A methionine in a loop, flanked by a glycine on one side and a serine and proline on the other, is the most distinctive residue of this site on the Vibrionaceae pyocin activator protein PrtN. The site also takes in largely nonpolar helical side chains and a second loop bearing an aspartate. The binder is an antibody Fv. All structures and outcomes are computed: they describe predicted interface quality and have not been tested by experiment.

Target sequence: MITKFNNLDAKVVLLMKFGMSPVIPLHEIAVEYLGMSFNTALKKARTQSLSLPAFRLDDSQKSEWMVSLEDLANLITQQADKARAEWEELRDIAL

Starting Fv: VH: QVQLVQSGAEVKKPGSSVKVSCKASGYTDNIYFISWVRQAPGQGLEWMGRILFIVGGANYAQKFQGRVTITADKSTSTAYMELSSLRSEDTAVYYCARASLESSLEGIMDYWGQGTTVTVSS VL: QSVLTQPPSASGTPGQRVTISCSGSSSNIGVLSVNWYQQLPGTAPKLLIYDNNKRARGVPDRFSGSKSGTSASLAISGLQSEDEADYYCAAWDARLSAEVFGGGIKLTVL

Backbone model:
């Protein structure tokens, strides 16, 4: 039986990577976790069309866009679960 | 049932250090923070810092940076808070509290120790 | 003083509904969850409400929490004498990288 990477495991890894902070600057995750340039992520953040909520700490144009670490952990887990289900389905079809 | 049992009351002189212990029992292998919160007489709650117990990573409130050290001993299920260069205004009850990561990363303190009174007097 | 602002005291009579306020900013309550703690005289704080509006185990349903913008409220309906305590709001502050508390509000039941 393969042990699943779960949401709590994702939270621990993200905490270690991002300095024990429950909020993470968007620029730190756009490429690695969202698979898009920071400029593209910014455009999507302004329209709330990213795959997770993004926010600023105030209304200043200089205020950096952030995401919550919990939302990022949820996104990672949900995408992994979806991919696993698709991988299992394709193996069943091939038989 | 999770319990947090703290070390006993201490009387300290200004300029010395205090180290308070917080022993956790009755928990499973859940990942959690141990947070330290103090309360001066007649005052409100003041967050000092926390440690992610399983990894040992700690972060501190800016006010205490350089004076506080929070550590964990996994073999005894015990967290420690050491406050150095004590002053009379450090007289307070010091609490430890558990914050489970299963519920929120924003520091929900769902179990509290009984508190440790530290008196700093000359 | 306190990063989160609470009135210093409130009062009510048994059976009344009271509302306890907490005011924060866009770096804490505006973007992160609010928790509420009850502290009975001479005891450690106890978790009352978490994640804005969820009751901790054993907390009666006459306690409720809500959040709007950068402010939060704790409501106590059917007020009882044992509700006499100090109440603290709390949230993580993203600018300070720290948990922050309100100054506490002393609720007196007349």
């Amino acid at each position: 039986m393969i042990t699943k990477f779960n949401n709590l495991d994702a939270k621990v890894v993200l905490l270690m990577k991002f300095g024990m902070s429950p909020v993470i600057p968007l620029h730190e995750i756009a490429v690695e976790y969202l698979g898009m340039s920071f400029n593209t992520a910014l455009k999507k953040a302004r329209t709330q069309s990213l795959s997770l909520p993004a926010f600023r700490l105030d209304d200043s144009q200089k205020s950096e866009w952030m995401v919550s670490l919990e939302d990022l952990a949820n996104l990672i887990t949900q995408q992994a679960d979806k991919a696993r289900a698709e991988w299992e389905e394709l193996r069943d079809i091939a038989l | 049932q999770v319990q947090l049992v703290q070390s006993g009351a201490e009387v300290k002189k200004p300029g010395s250090s205090v180290k308070v212990s917080c022993k956790a029992s009755g928990y499973t292998d859940n990942i959690y923070f141990i947070s330290w919160v103090r309360q001066a007489p007649g005052q409100g709650l003041e967050w000092m810092g926390r440690i992610l117990f399983i990894v040992g990573g700690a972060n501190y409130a800016q006010k205490f940076q350089g004076r506080v050290t929070i550590t964990a001993d996994k073999s005894t299920s015990t967290a420690y808070m050491e406050l150095s260069s004590l002053r009379s205004e450090d007289t307070a009850v010091y609490y430890c509290a558990r914050a489970s990561l299963e519920s929120s990363l924003e520091g929900i303190m769902d179990y509290w120790g009984q508190g440790t009174t530290v008196t700093v007097s000359s | 003083q306190s990063v989160l602002t609470q009135p210093p005291s409130a009062s009510g009579t048994p059976g009344q509904r009271v509302t306890i306020s907490c005011s924060g900013s866009s770096s804490n309550i505006g973007v992160l969850s609010v928790n509420w703690y009850q502290q009975l005289p001479g005891t450690a704080p106890k978790l009352l409400i978490y994640d804005n509006n969820k009751r901790a185990r054993g907390v009666p349903d006459r306690f409720s929490g809500s959040k709007s913008g950068t402010s939060a409220s704790l409501a106590i309906s059917g007020l009882q004498s044992e509700d006499e305590a100090d109440y603290y709001c709390a949230a993580w502050d993203a600018r300070l990288s720290a948990e922050v508390f309100g100054g506490g509000i002393k609720l007196t039941v007349l």

Numbering is sequential along each chain. Binder residues are marked heavy-chain or light-chain, and each round changes the template, the best design so far.

## Round 1

Introducing heavy-chain S104Y leaves predicted affinity about the same, and the template stands. The CDR-H3 serine only grazes target E70, and the tyrosine only grazes target K11 and E70, so the added ring apparently finds little to rest against.

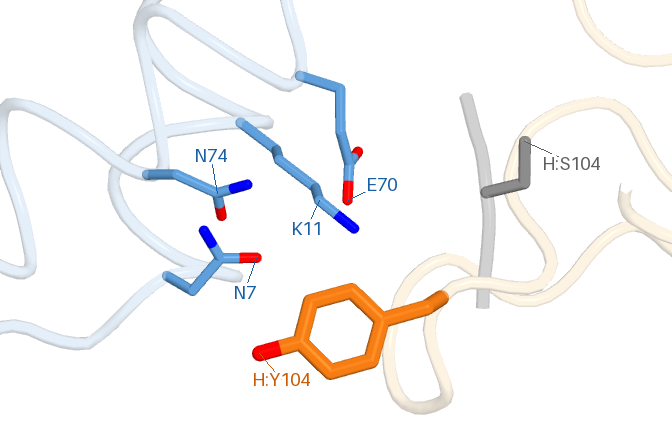
Heavy-chain S104Y near target N7, K11, E70 and N74, with the old binder laid onto the new pose (old side chain gray, new orange, target blue). Each close-up shows one of several predicted models, with close polar atoms joined by dashes; only those that persist from model to model count as bonds in the text.

## Round 2

When introduced into the template, heavy-chain A58T improves predicted binding, and it is carried forward. The CDR-H2 alanine makes no consistent contact, whereas threonine brushes target M20, and neighboring heavy-chain N59 now packs against that methionine. The benefit may be indirect, with the branched side chain positioning its neighbor.

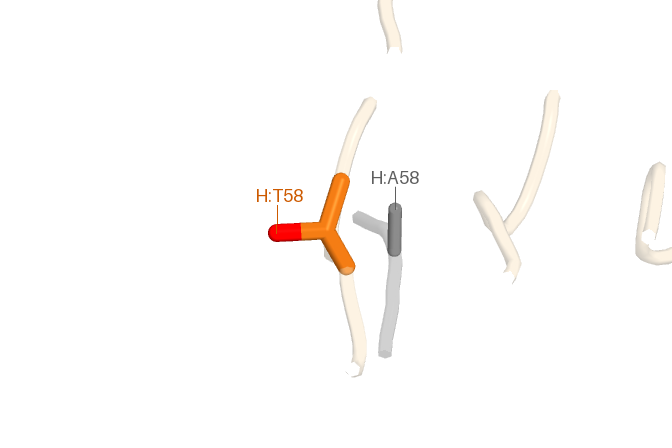
Heavy-chain A58T, with no target residue close enough to be drawn.

## Round 3

Heavy-chain I31T with light-chain S27E, set against the template, gives a predicted tie, and neither is kept. In CDR-H1, threonine retains the isoleucine's contact with target L8. In CDR-L1, a serine that skims target L57 becomes a glutamate near the like charge of target D58. Any repulsion seems small or offset by the other change.

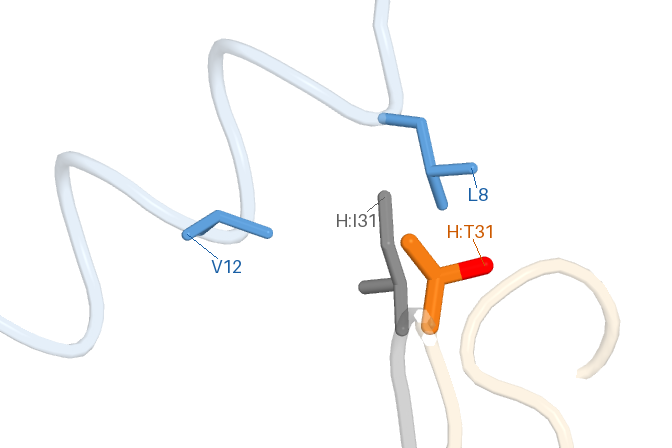
Heavy-chain I31T beside target L8 and V12.

## Round 4

The variant carrying heavy-chain R50T and light-chain R95G loses a great deal of predicted affinity. In the template, heavy-chain R50 hydrogen-bonds to the backbone of target M20, and light-chain R95 forms a salt bridge with target D58. The variant cannot be placed reliably on the target. Losing polar anchors on both loops is a likely cause, although this round cannot apportion the damage.

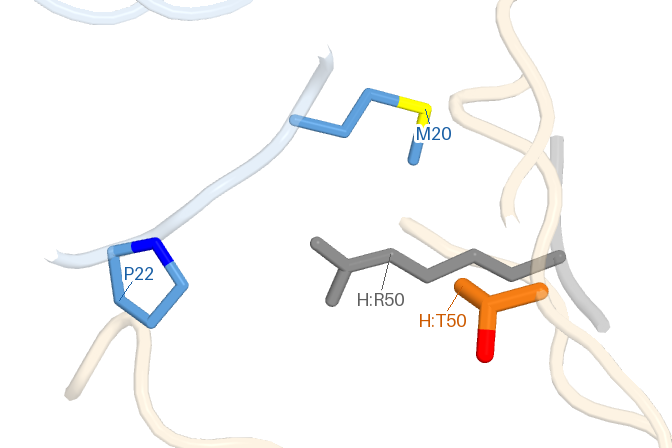
Heavy-chain R50T with target M20 and P22.

## Round 5

With heavy-chain N59M, affinity is expected to stay put. The asparagine hydrogen-bonds to the backbone of target G19 and rests against M20, while methionine lies against target M20 and S21. New packing may compensate for the lost bond. The template keeps its asparagine.

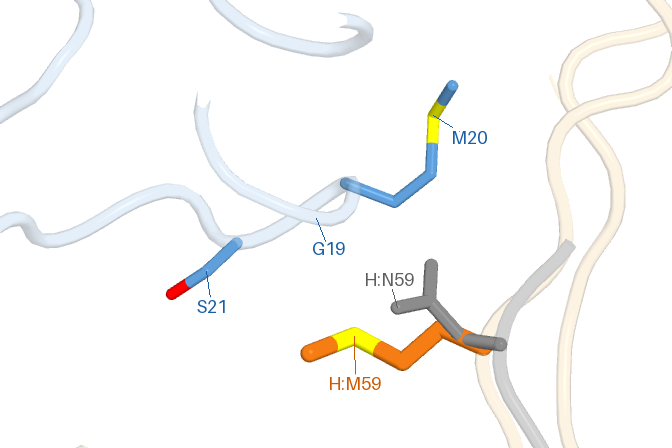
Heavy-chain N59M beside target G19, M20 and S21.

## Round 6

When light-chain W92Y/S97N is put into the binder, predicted affinity rises, and both CDR-L3 changes join the template. Tyrosine sits against target P22, as tryptophan does. Where the serine has no stable contact, asparagine hydrogen-bonds to the backbone of target G19 and packs against S21.

Elsewhere, heavy-chain V55 gains contact with target V12, and heavy-chain L101 loses its backbone hydrogen bond to target K11. An amide suits exposed loop backbone and could explain the gain, but neither change is tested alone.

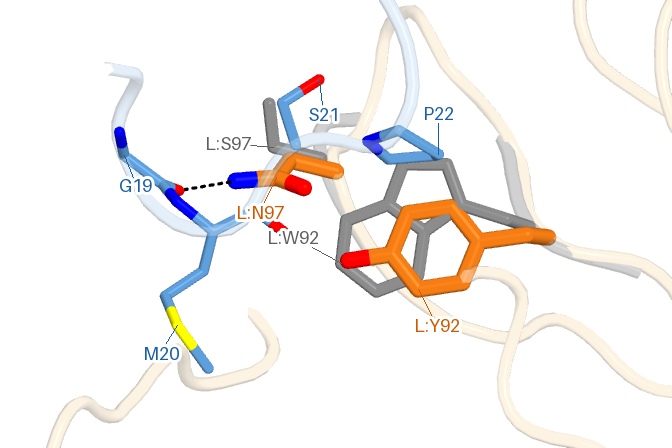
Light-chain W92Y/S97N along target G19, M20, S21 and P22.

## Round 7

Introducing heavy-chain E102W decreases predicted affinity. The CDR-H3 glutamate packs against target L8, whereas tryptophan makes only glancing contact with target L8 and K11, suggesting that the ring fits poorly beside this helix. Heavy-chain L52 gains contact with target L15 and heavy-chain L101 regains its backbone bond, but these do not rescue the variant.

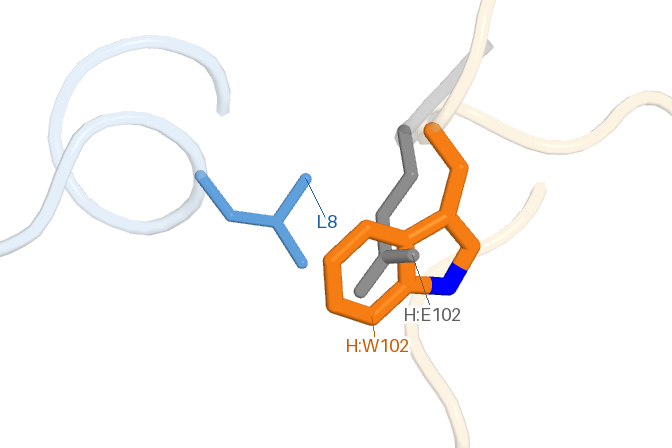
Heavy-chain E102W next to target L8.

## Round 8

When introduced together, heavy-chain F33R/L52I severely impair predicted binding, and no dependable model of the complex emerges. In the template, the phenylalanine covers target L15 and M20, and the leucine covers target V12 and M20. Burying a charge in this nonpolar patch is probably costly, though isoleucine's different branching may also contribute.

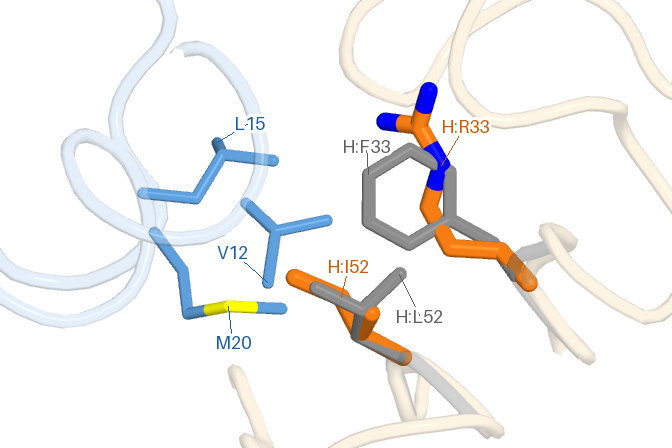
Heavy-chain F33R/L52I laid onto the earlier design's pose, with target V12, L15 and M20.

## Round 9

Heavy-chain V55W with light-chain S26D is compared with the template, and the predicted advantage goes to the template. The CDR-H2 valine contacts target V12 and M16, while tryptophan shifts to M16 and M20. The CDR-L1 serine hydrogen-bonds to the backbone of target L57, while aspartate lies against target D58 and near the like charge of D59. Altered packing, the lost bond and repulsion could each play a part.

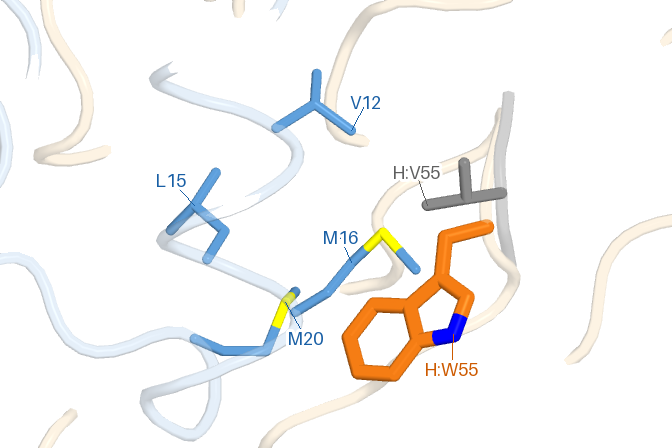
Heavy-chain V55W among target V12, L15, M16 and M20.

## Round 10

The heavy-chain E102Y variant loses predicted affinity. Tyrosine packs against target L8 just as glutamate does, and the secondary gains of round 7 recur, so the contacts do not explain the loss. Both aromatic replacements fare worse, which suggests a preference for a flexible or charged side chain here.

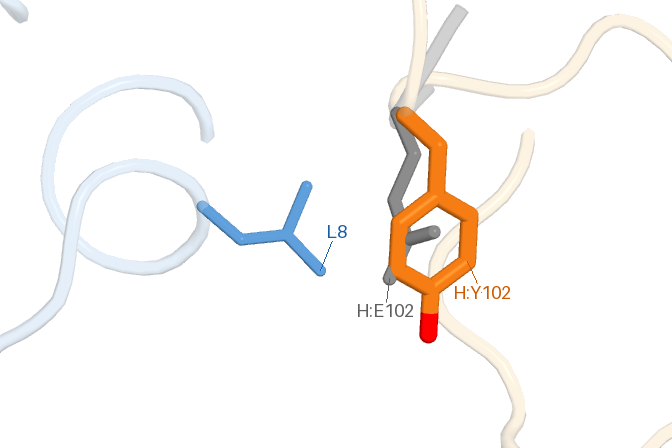
Heavy-chain E102Y next to target L8.

## Round 11

With light-chain A98S, affinity is expected to remain about the same, and the change is not kept. Neither side chain engages the target consistently from this CDR-L3 position. Heavy-chain L52 picks up target L15 without evident benefit.

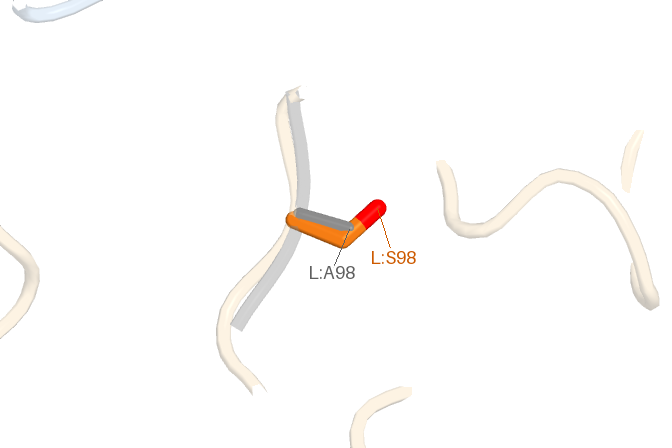
Light-chain A98S, with no target residue near enough to be drawn.

## Round 12

When heavy-chain V55F and light-chain Y92W are put into the binder, predicted affinity falls. Phenylalanine keeps the valine's contacts with target V12 and M16, tryptophan keeps the tyrosine's contact with target P22, and heavy-chain I31 gains target V12. The contacts offer no clear cause, and either enlarged side chain could be responsible.

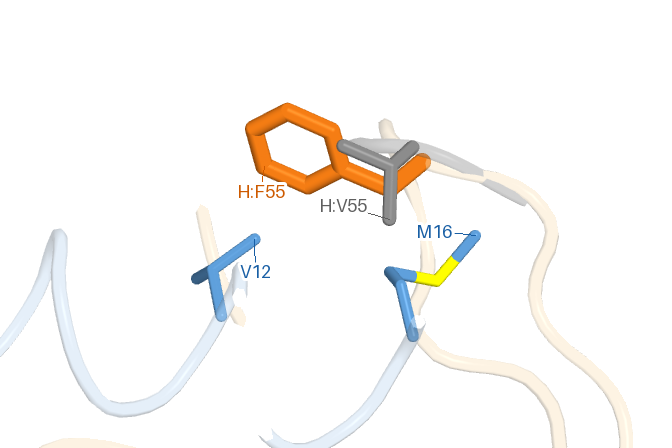
Heavy-chain V55F beside target V12 and M16.

## Round 13

Introducing light-chain Y92D lowers predicted affinity. Tyrosine lies against target P22, which aspartate scarcely reaches. Light-chain L32 gains packing on that proline and heavy-chain L101 recovers its backbone bond, while heavy-chain V55 loses target V12. Aromatic rings pair well with proline, so removing the ring plausibly accounts for the decline.

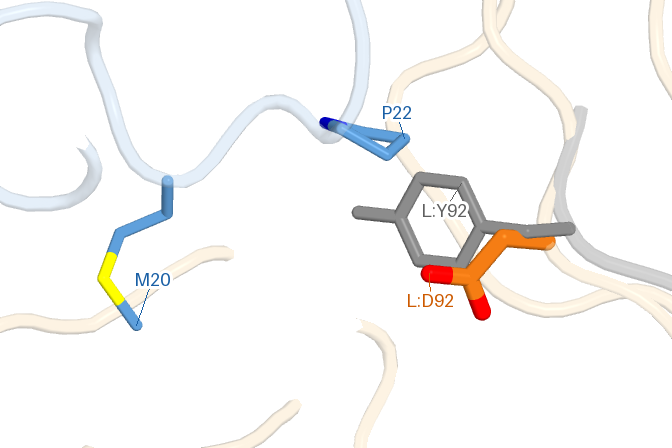
Light-chain Y92D with target M20 and P22.

## Round 14

When introduced alone, heavy-chain R50F greatly impairs predicted binding. Phenylalanine packs against target M20 but cannot replace the arginine's hydrogen bond to its backbone. Heavy-chain F33 and N59 also lose that methionine, and heavy-chain V55 loses target V12, although heavy-chain L101 engages target K11 more fully. The arginine appears to hold the target loop where the surrounding side chains can meet it.

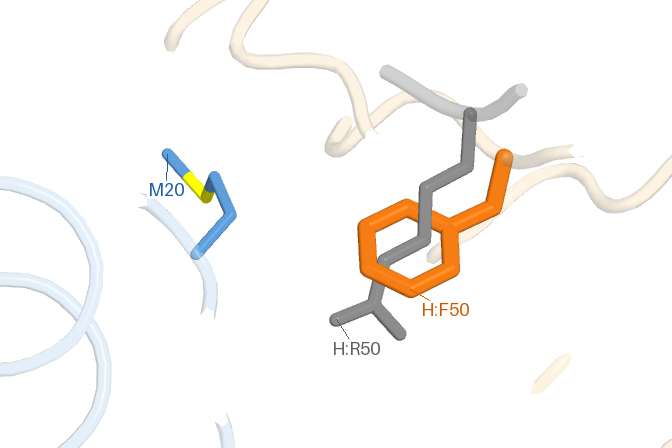
Heavy-chain R50F beside target M20.

## Round 15

Between light-chain L32Y and the template, predicted binding favors the template. The CDR-L1 leucine only brushes target P22, while tyrosine packs against it. The fuller contact does not account for the loss, though a second ring may crowd a proline already covered by light-chain Y92.

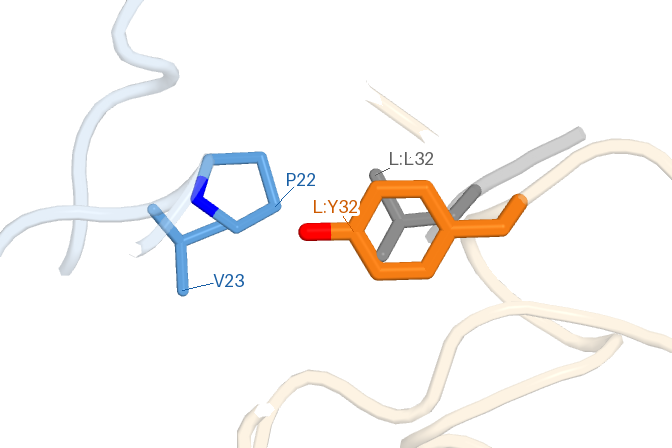
Light-chain L32Y near target P22 and V23.

## Round 16

The heavy-chain E106Q variant roughly keeps its predicted affinity, and the template is unchanged. Glutamate and glutamine both touch target P22 only lightly, so the charge at this CDR-H3 position seems to matter little.

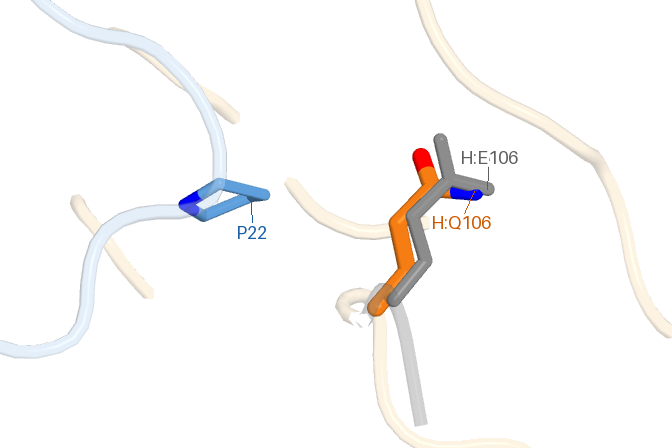
Heavy-chain E106Q near target P22.

## Round 17

With heavy-chain V55Y and light-chain N97Y, affinity is expected to decrease. Heavy-chain Y55 retains the valine's contacts with target V12 and M16. Light-chain Y97 still meets target S21 but lacks the asparagine's bond to the G19 backbone. That loss is a plausible cause, but its effect cannot be separated from the added bulk in CDR-H2.

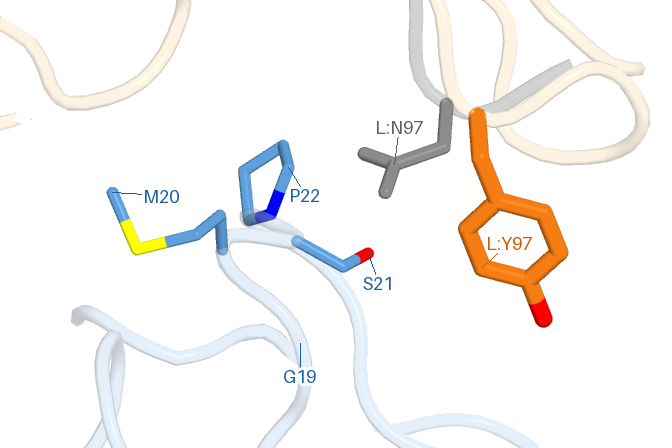
Light-chain N97Y along target G19, M20, S21 and P22.

## Round 18

When heavy-chain L105V is put into the binder, predicted affinity rises, and the change is kept. The CDR-H3 leucine contacts target K11, L15, L69 and E70, whereas valine contacts K11, P22 and L69. Heavy-chain L52 gains target L15, and heavy-chain L101 gains packing and a backbone bond with target K11. The shorter side chain may let the loop settle better, though these secondary contacts also occur in poorer variants and cannot alone explain the gain.

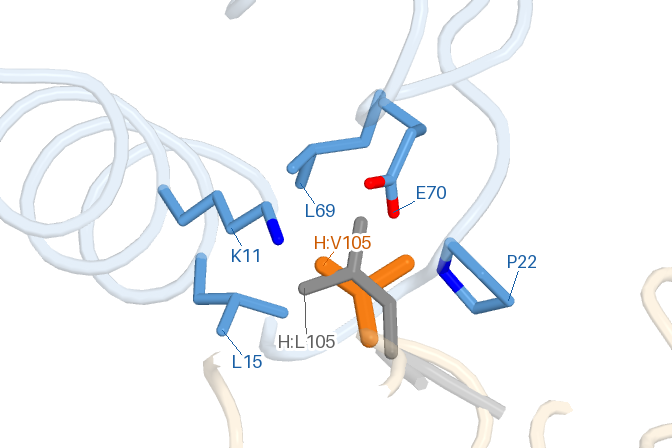
Heavy-chain L105V among target K11, L15, P22, L69 and E70.

## The resulting design

The best design overall is the round 18 variant, which carries heavy-chain A58T/L105V and light-chain W92Y/S97N. Its predicted binding is far better than that of the starting Fv, and its interface is modelled with confidence.

Final Fv: VH: QVQLVQSGAEVKKPGSSVKVSCKASGYTDNIYFISWVRQAPGQGLEWMGRILFIVGGTNYAQKFQGRVTITADKSTSTAYMELSSLRSEDTAVYYCARASLESSVEGIMDYWGQGTTVTVSS VL: QSVLTQPPSASGTPGQRVTISCSGSSSNIGVLSVNWYQQLPGTAPKLLIYDNNKRARGVPDRFSGSKSGTSASLAISGLQSEDEADYYCAAYDARLNAEVFGGGIKLTVL

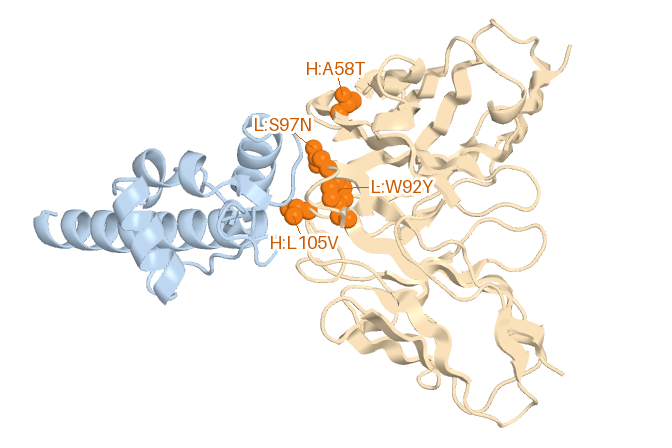
The whole final complex, with the target pale blue, the binder pale orange and side chains that differ from the start as orange spheres.

The predictions favor a binder that offers hydrogen bonds to the target's loop backbone and surrounds them with nonpolar packing. The clearest preference is for arginine at heavy-chain 50, bonded to target M20. Asparagine at light-chain 97 bonds to target G19, and an aromatic ring at light-chain 92 covers target P22. Heavy-chain F33, L52, V55 and L101 cover the patch formed by target L8, V12, L15, M16 and M20, while light-chain S26 and R95 hold target L57 and D58, although none of these six binder residues is changed alone. Small branched side chains are favored at heavy-chain 58 and 105.

The predictions disfavor rings at heavy-chain 50 and 102, tyrosine at light-chain 32 and aspartate at light-chain 92. On the weaker evidence of paired changes, they also argue against rings at heavy-chain 55 and light-chain 97, a charge at heavy-chain 33, and an acid at light-chain 26 beside the target's aspartates.